The surface this minibinder covers is mostly helical: two helices of a bacterial GAF domain-containing protein present a stretch of nonpolar side chains, edged by charged residues and a neighboring loop.

Target sequence: MNYQQRLDYLVNAIQKLSMVRDFETLAALVRHAARELTGADGATFVLRDGDQCHYRDEDAIGPLWKGQRFPMSACISGWVMLHREPVAIEDIYADARIPQDAYRSTFVRSLVMVPIRTLDPIGAIGNYWAGRHRSSPEEIYLLRALADSTSVAIENVRMFEDLEPRVLGDGTRVA

Starting binder, 78 residues: MRPEFSPEFLRALEEFAREHGVDPDALRAQAERLARANGNFENFSPDPPVGVFIVAAFSGLLSSPELRAALEELRRSR

Here is the predicted structure of the unmutated complex.
Amino acid sequence: MNYQQRLDYLVNAIQKLSMVRDFETLAALVRHAARELTGADGATFVLRDGDQCHYRDEDAIGPLWKGQRFPMSACISGWVMLHREPVAIEDIYADARIPQDAYRSTFVRSLVMVPIRTLDPIGAIGNYWAGRHRSSPEEIYLLRALADSTSVAIENVRMFEDLEPRVLGDGTRVA
Amino acid sequence: MRPEFSPEFLRALEEFAREHGVDPDALRAQAERLARANGNFENFSPDPPVGVFIVAAFSGLLSSPELRAALEELRRSR
């Protein structure tokens, strides 16, 4: 995608986020948008859960860490949330912040990670490549805008899910 | 309860509204709606013009082409 196409895509994604009313749709939209904006081979949607990072969902050419939890002190998404700034790593095996054992079985060679809600991080969006990837200031800008928009969308969804009647997993209705 | 916005955010909101032909009162009302849902206005973005852009995008007050033009202008100014 060229720059103009990426701007168009981002606007479209943000407008879709404004209308989302369930978390599953939100997470899928964010992961897909992150990959389209960057050309990444994979994306993760990470949520903060106390002092842990929950790798909630992923969309990638191979398995990553979907479903797993790591202490914030032991993962790059935790670093991003604690420091409130993006990370761009061209070679993960050359960066001391990366727990290399967790990456050896994956395709990942490089990554860009941005916090969701920069001023009070509640999660992170991970973007991963099988080769070395040198991010641009424009790529980081677009990802930050997506991530901040995602923060707003998450709060909207939380309000809708808390207020809507629904059937519990065992078939019990809640009004 | 009315959310409180920083002077920087309000200035960015007024400038955005003027530059893009949006009713500033309507845009302000949308910012207040989103702030109540988020519990803190400063959580929109650490960059007030980006925060205003997000409000505009969630507002329904601008078309996709208008939002694209706004994002391009915002990017060039950064």

Every structure and outcome here is a model's prediction about the interface, not a laboratory measurement. Each candidate is made from the running best and compared with it. Mutated residues belong to the binder, and the residues they contact belong to the target.

Binder loop residue F44 grazes target D148 and V152. Does F44N leave binding unchanged?

Prediction: No, binding goes down sharply, and no reliable pose emerges. The light contacts do not explain so large an effect, but the aromatic ring may support the loop in a way that a small polar amide cannot.

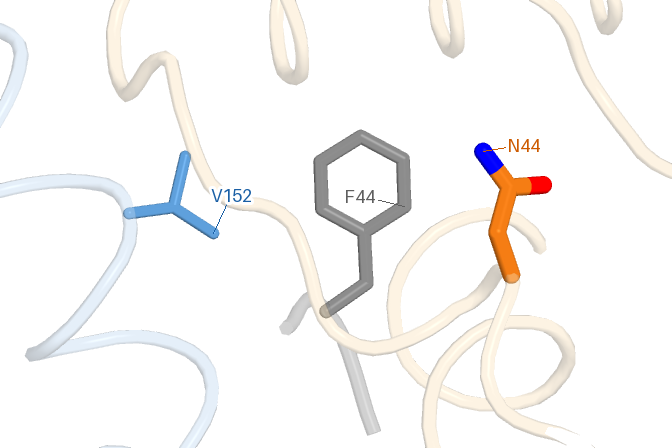
F44N near V152, laid onto the earlier pose, with the old side chain gray, the new one orange and target residues blue. In every panel, a dashed line is a polar contact in that particular model; a bond that most other predictions lack is treated as absent in the text.

L67, in helix 4, rests against target V11 and Q15. Is binding impaired by L67I?

Prediction: Yes, impaired. Isoleucine keeps the same partners, but helix 3 adjusts: binder F53 picks up target I14, while binder I54 loses S149 and F58 loses I14. Branching closer to the backbone may disturb the fit of the helices.

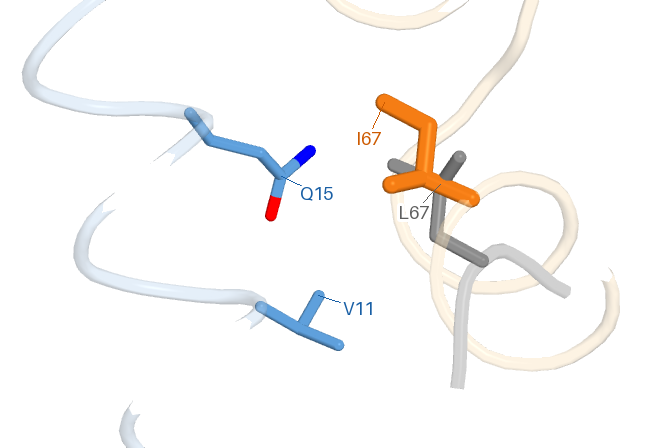
L67I with target V11 and Q15.

A37, in helix 2, brushes target E155, N156 and M159, and loop residue P46 lies on T118 and L119. Do A37N and P46S confer improved recognition of the target?

Prediction: Yes, recognition improves, and both mutations enter the running best. N37 makes only light contact. S46 keeps proline's partners and adds a hydrogen bond to target R144, while binder S45 settles against D148. The new bond is a plausible reason, though neither mutation is tested alone.

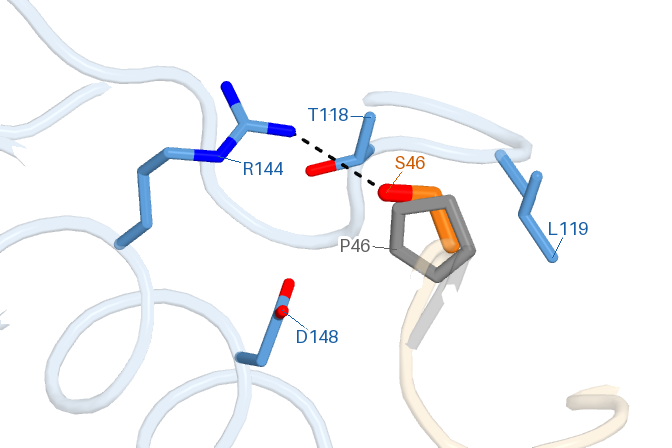
P46S with target T118, L119, R144 and D148.

E72, in helix 4, sits against target L7. Might the E72V variant be expected to bind more poorly?

Prediction: No; binding should be similar, and the running best keeps E72. Valine hardly reaches L7. Elsewhere, binder N37 gains a hydrogen bond to target N156, and binder R68 loses V11. The glutamate's charge seems dispensable here.

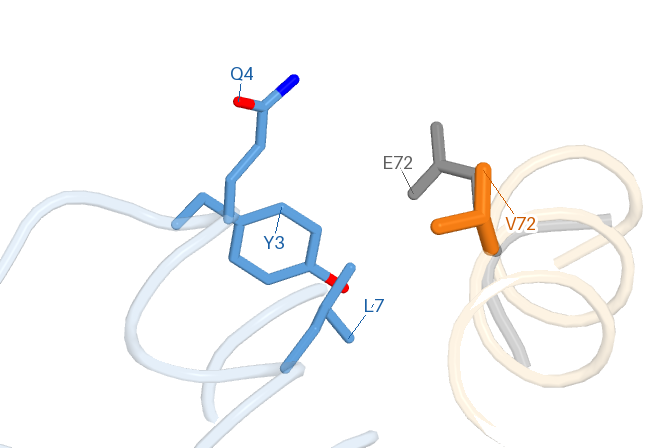
E72V with target Y3, Q4 and L7.

Loop residue F44 contacts target V152. In helix 3, I54 covers D148 and S149, and F58 nestles among I14, L17, S18, S149, V152 and A153. Up, down, or flat: binding after F44P, I54V and F58G?

Prediction: Down, by a wide margin, with no dependable pose. All three mutations remove nonpolar bulk, and proline and glycine also change the backbone's flexibility. Any of them could contribute.

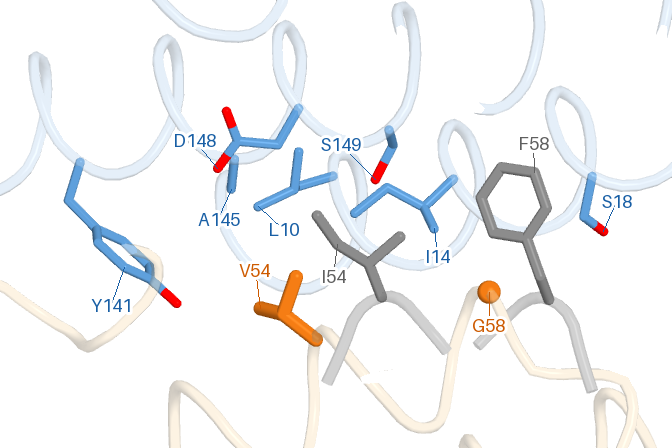
F58G and I54V with target residues including I14, S18, D148 and S149.

F41 and R78, both in loops, lean on target R117 and Y141, respectively. Do F41Y and R78K leave binding unchanged?

Prediction: No, binding goes down steeply. Neither new residue holds a steady contact, and the pose shifts, costing binder F44 its contact with V152 and binder S45 its hydrogen bond to D148. Both swaps look conservative, but an added hydroxyl or the loss of arginine's flat guanidinium group may upset the packing.

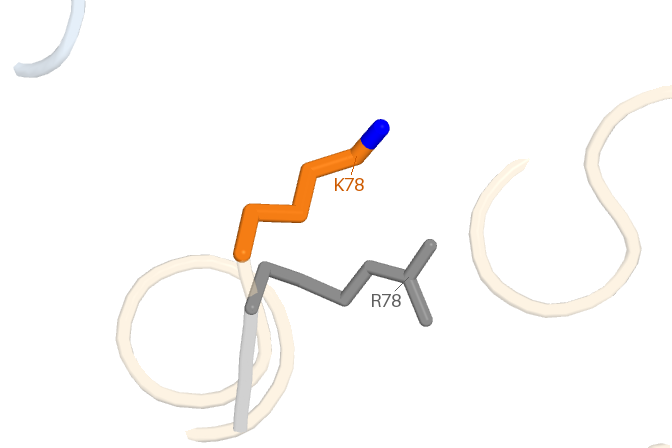
R78K, with the old binder laid onto the new pose and no target residue near enough to draw.

N38, in helix 2, touches target E155, and F58 fills the site between I14, L17, S18, S149, V152 and A153. Is binding impaired by N38E with F58L?

Prediction: Yes, severely, and the binder adopts a different pose. E38 hydrogen-bonds to target S151 and the backbone of R117 and T118, but brings its negative charge close to D148. L58 retains only I14, S149 and V152. Repulsion, an underfilled site or both may outweigh the new bonds.

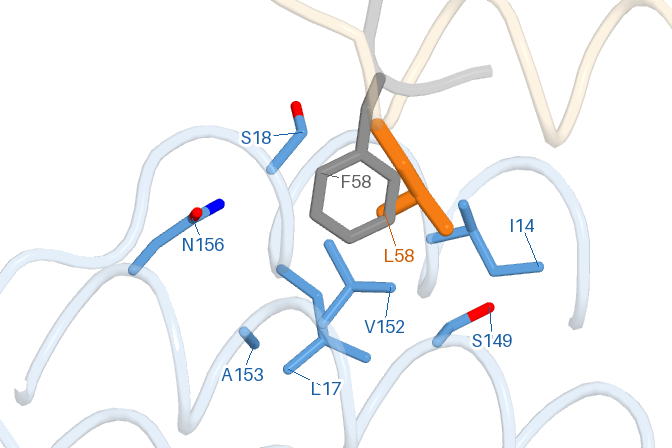
F58L with target residues including I14, L17, S149 and V152.

F58 reaches across both target helices, while L74, in helix 4, just skims Y141. Do F58V and L74I confer improved recognition?

Prediction: No, recognition worsens greatly, and the model finds no convincing pose. Valine is probably too short to replace the ring, although L74I may share the blame.

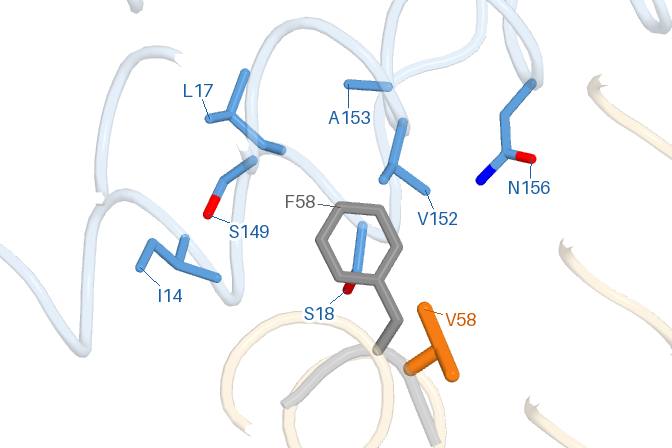
F58V laid onto the earlier pose, with target residues including I14, L17 and V152.

Loop residue F44 rests on target V152. Might the F44Y variant be expected to bind more poorly?

Prediction: Yes, much poorer binding is expected. Y44 only grazes D148 and V152, and binder F41, S45 and R68 lose their packing against target R117, D148 and V11, respectively. Since asparagine also fares badly, the position seems to need a ring without a polar tip.

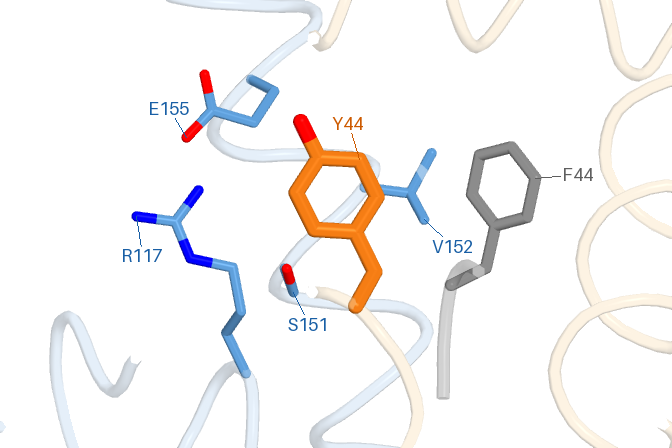
F44Y with target R117, S151, V152 and E155.

F58 occupies its site around target I14 and V152, and the terminal R78 lies against Y141. Up, down, or flat: binding after F58L and R78I?

Prediction: Far down, in a different pose. L58 again gives up L17, S18 and A153, while I78 leaves Y141 for faint contact with Q4 and D8. Each position has already been changed in another poorly scoring combination, so either could be responsible.

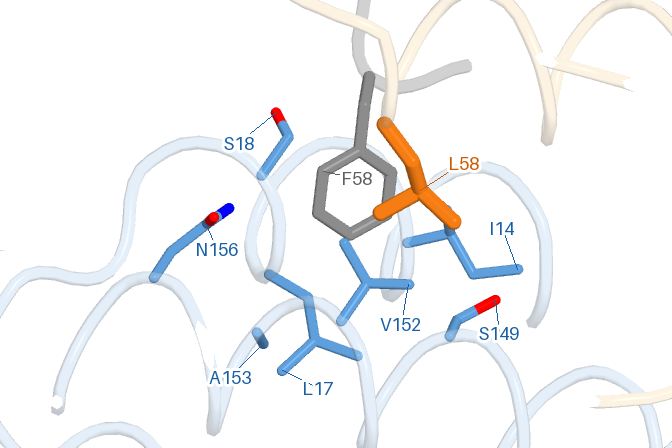
F58L with target residues including L17, S18, V152 and A153.

R75, in helix 4, stretches along target Y3, E138 and Y141. Does R75I leave binding unchanged?

Prediction: No, binding goes up, and R75I joins the running best. I75 meets target L7, and its backbone hydrogen-bonds to Y141. Binder F53 gains V11 and I14, and binder L62 gains V11, although S46 loses T118 and L119 and F58 loses I14. A compact nonpolar side chain may suit the surface around L7 better than a long charged one.

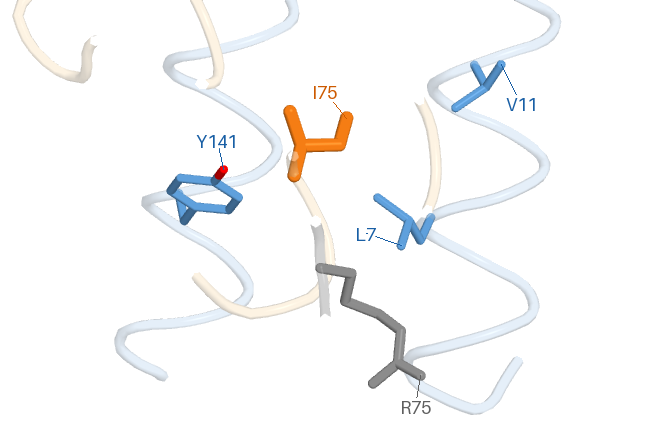
R75I with target L7, V11 and Y141, the old binder laid onto the new pose.

F53, in helix 3, contacts target V11 and I14, and loop residue L62 contacts V11 and Q15. R68, in helix 4, touches V11 and hydrogen-bonds to N12 and Q15. Is binding impaired by F53W, L62V and R68H?

Prediction: Yes, heavily, and the pose shifts. W53 moves to L7 and V11, V62 scarcely reaches Q15, and H68 hydrogen-bonds to D8 and N12. Binder S45 loses D148, and binder V50 loses A145. Together, the altered side-chain sizes may pull the binder away from those central contacts.

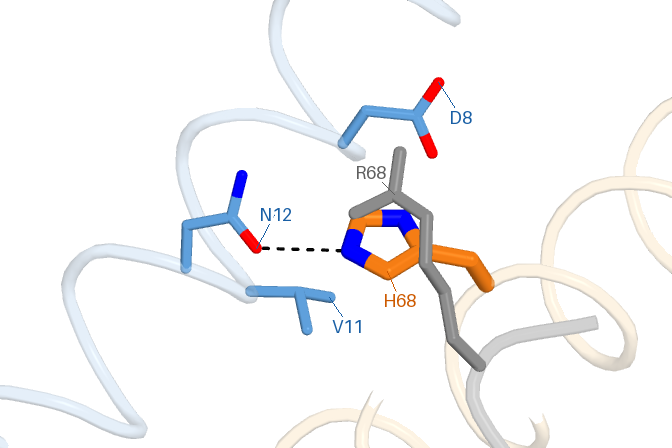
R68H with target D8, V11 and N12, the old binder laid onto the new pose.

V50, in helix 3, sits on target Y141 and A145. Loop residue V22 and helix 4 residue P65 have no consistent target contact. Do V22I, V50L and P65A confer improved recognition?

Prediction: Yes, recognition improves, and all three are carried forward. L50 keeps valine's partners and also reaches R144. Binder S46 regains L119, F58 regains I14 and S64 hydrogen-bonds to Q15, while the contacts F53 and L62 had gained disappear. Leucine's reach may help, but I22 and A65, still without steady target contact, could act through the binder's fold.

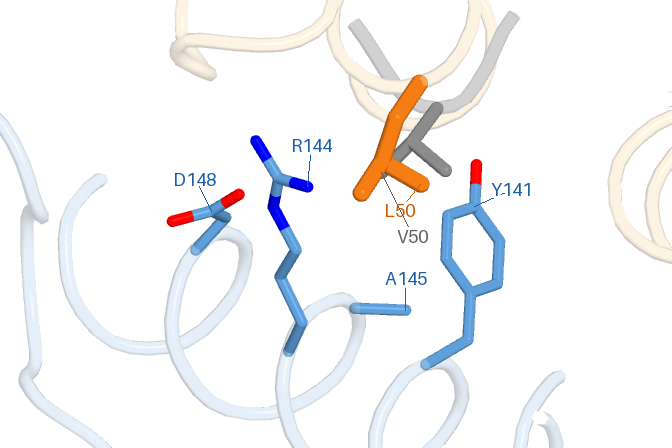
V50L with target Y141, R144, A145 and D148.

Loop residue E42 forms a salt bridge with target R117. L50 covers Y141, R144 and A145, and L71, in helix 4, contacts L7 and L10. Might a variant with E42F, L50Y and L71V be expected to bind more poorly?

Prediction: Yes, far poorer binding is expected. F42 loses R117, and V71 only brushes the target. Y50 hydrogen-bonds to D148 and the backbone of R144, but binder S45 loses its own bond to D148. Tyrosine may displace that partner, compounding the lost salt bridge and thinner packing.

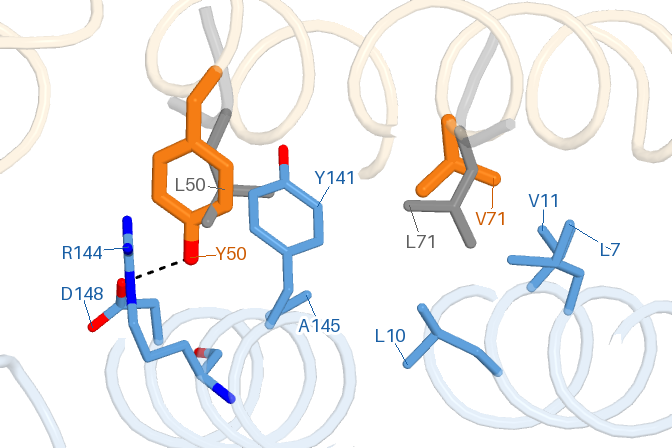
L50Y and L71V with target residues including L7, L10, R144 and D148.

A35, in helix 2, has no steady target contact, E42 pairs with target R117, and I75 lies on Y141. Up, down, or flat: binding after A35S, E42R and I75R?

Prediction: Down. S35 and R42 make no lasting contact. R75 touches Y141 and hydrogen-bonds to Y3, while binder D47 and L50 lose their hold on Y141. Reversing the favorable R75I probably costs something, as may giving R117's partner a positive charge.

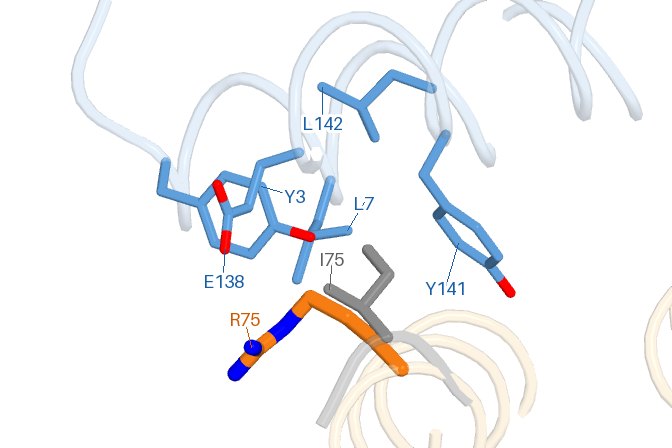
I75R with target residues including Y3, E138 and Y141.

N37 hydrogen-bonds to target N156 and touches M159, while L74 lightly contacts Y141. Do N37S and L74V leave binding unchanged?

Prediction: Yes, essentially unchanged, and neither is kept. S37 lies against E155 and M159, V74 fits more closely on Y141, and binder N38 loses a hydrogen bond to R117. These positions may tolerate smaller residues, or gains and losses may cancel.

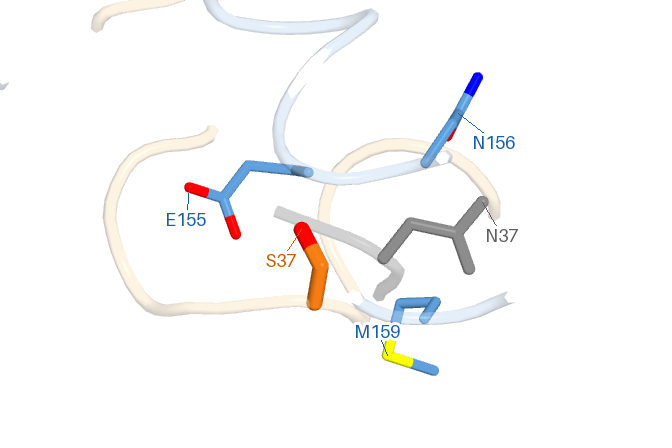
N37S with target E155, N156 and M159.

Loop residue D47 hydrogen-bonds to target Y141, F58 spans its site between the target helices, and E72 hydrogen-bonds to Q4 and touches L7. Is binding impaired by D47N, F58L and E72I?

Prediction: Yes, badly. N47 only skims Y141 and R144, I72 keeps L7 but loses Q4, and L58 loses L17, S149 and A153. Position 72 tolerated valine earlier, which points toward the smaller residue at 58 or the lost bond at 47.

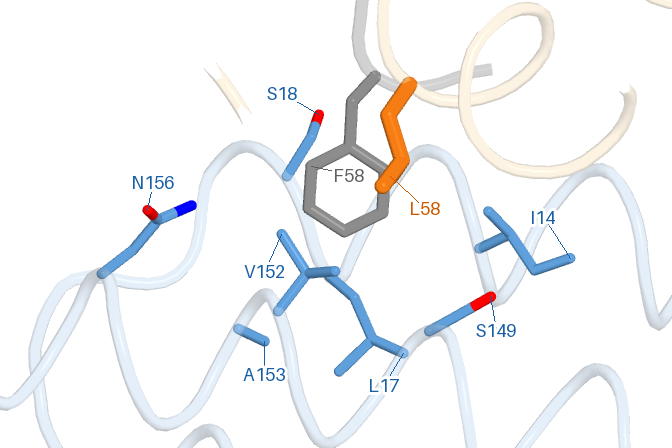
F58L with target residues including I14, S18, S149 and V152.

The overall best design carries V22I, A37N, P46S, V50L, P65A and R75I. It is predicted to bind far better than the start, with a confidently modelled interface.

Final binder: MRPEFSPEFLRALEEFAREHGIDPDALRAQAERLARNNGNFENFSSDPPLGVFIVAAFSGLLSSAELRAALEELIRSR

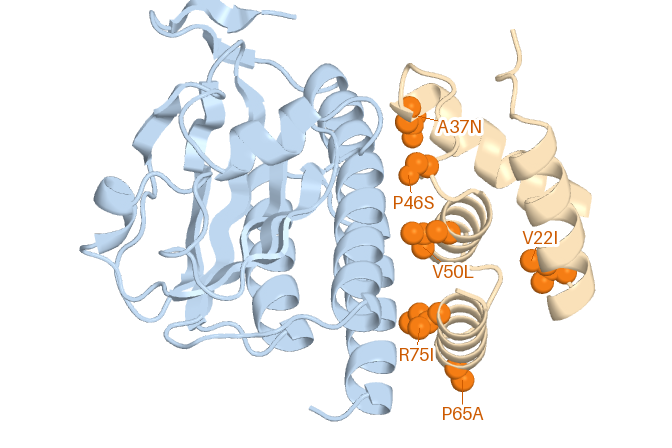
The final complex, with the target pale blue, the binder pale orange and side chains that differ from the start as orange spheres.

What does this target want from a binder? The predictions favor phenylalanine at binder position 58, filling the site around target I14, L17, V152 and A153, and at 44, against V152. Every candidate with a smaller residue at 58 fares much worse, though each also carries other mutations. Nonpolar packing continues with binder L50 over A145, I54 over D148 and S149, L67 on V11, L71 on L7 and L10, and I75 near Y141. Single mutations directly support F44, L67 and I75.

Around this core, the predictions favor matched polar partners: binder E42 with target R117, S45 with D148, S46 with R144, D47 with Y141, and R68 with D8. Binder positions 37, 72 and 74 appear more forgiving. The changes to avoid are polar groups at 44, isoleucine at 67, arginine at 75 and, less certainly, a smaller residue at 58 or a negative charge close to target D148.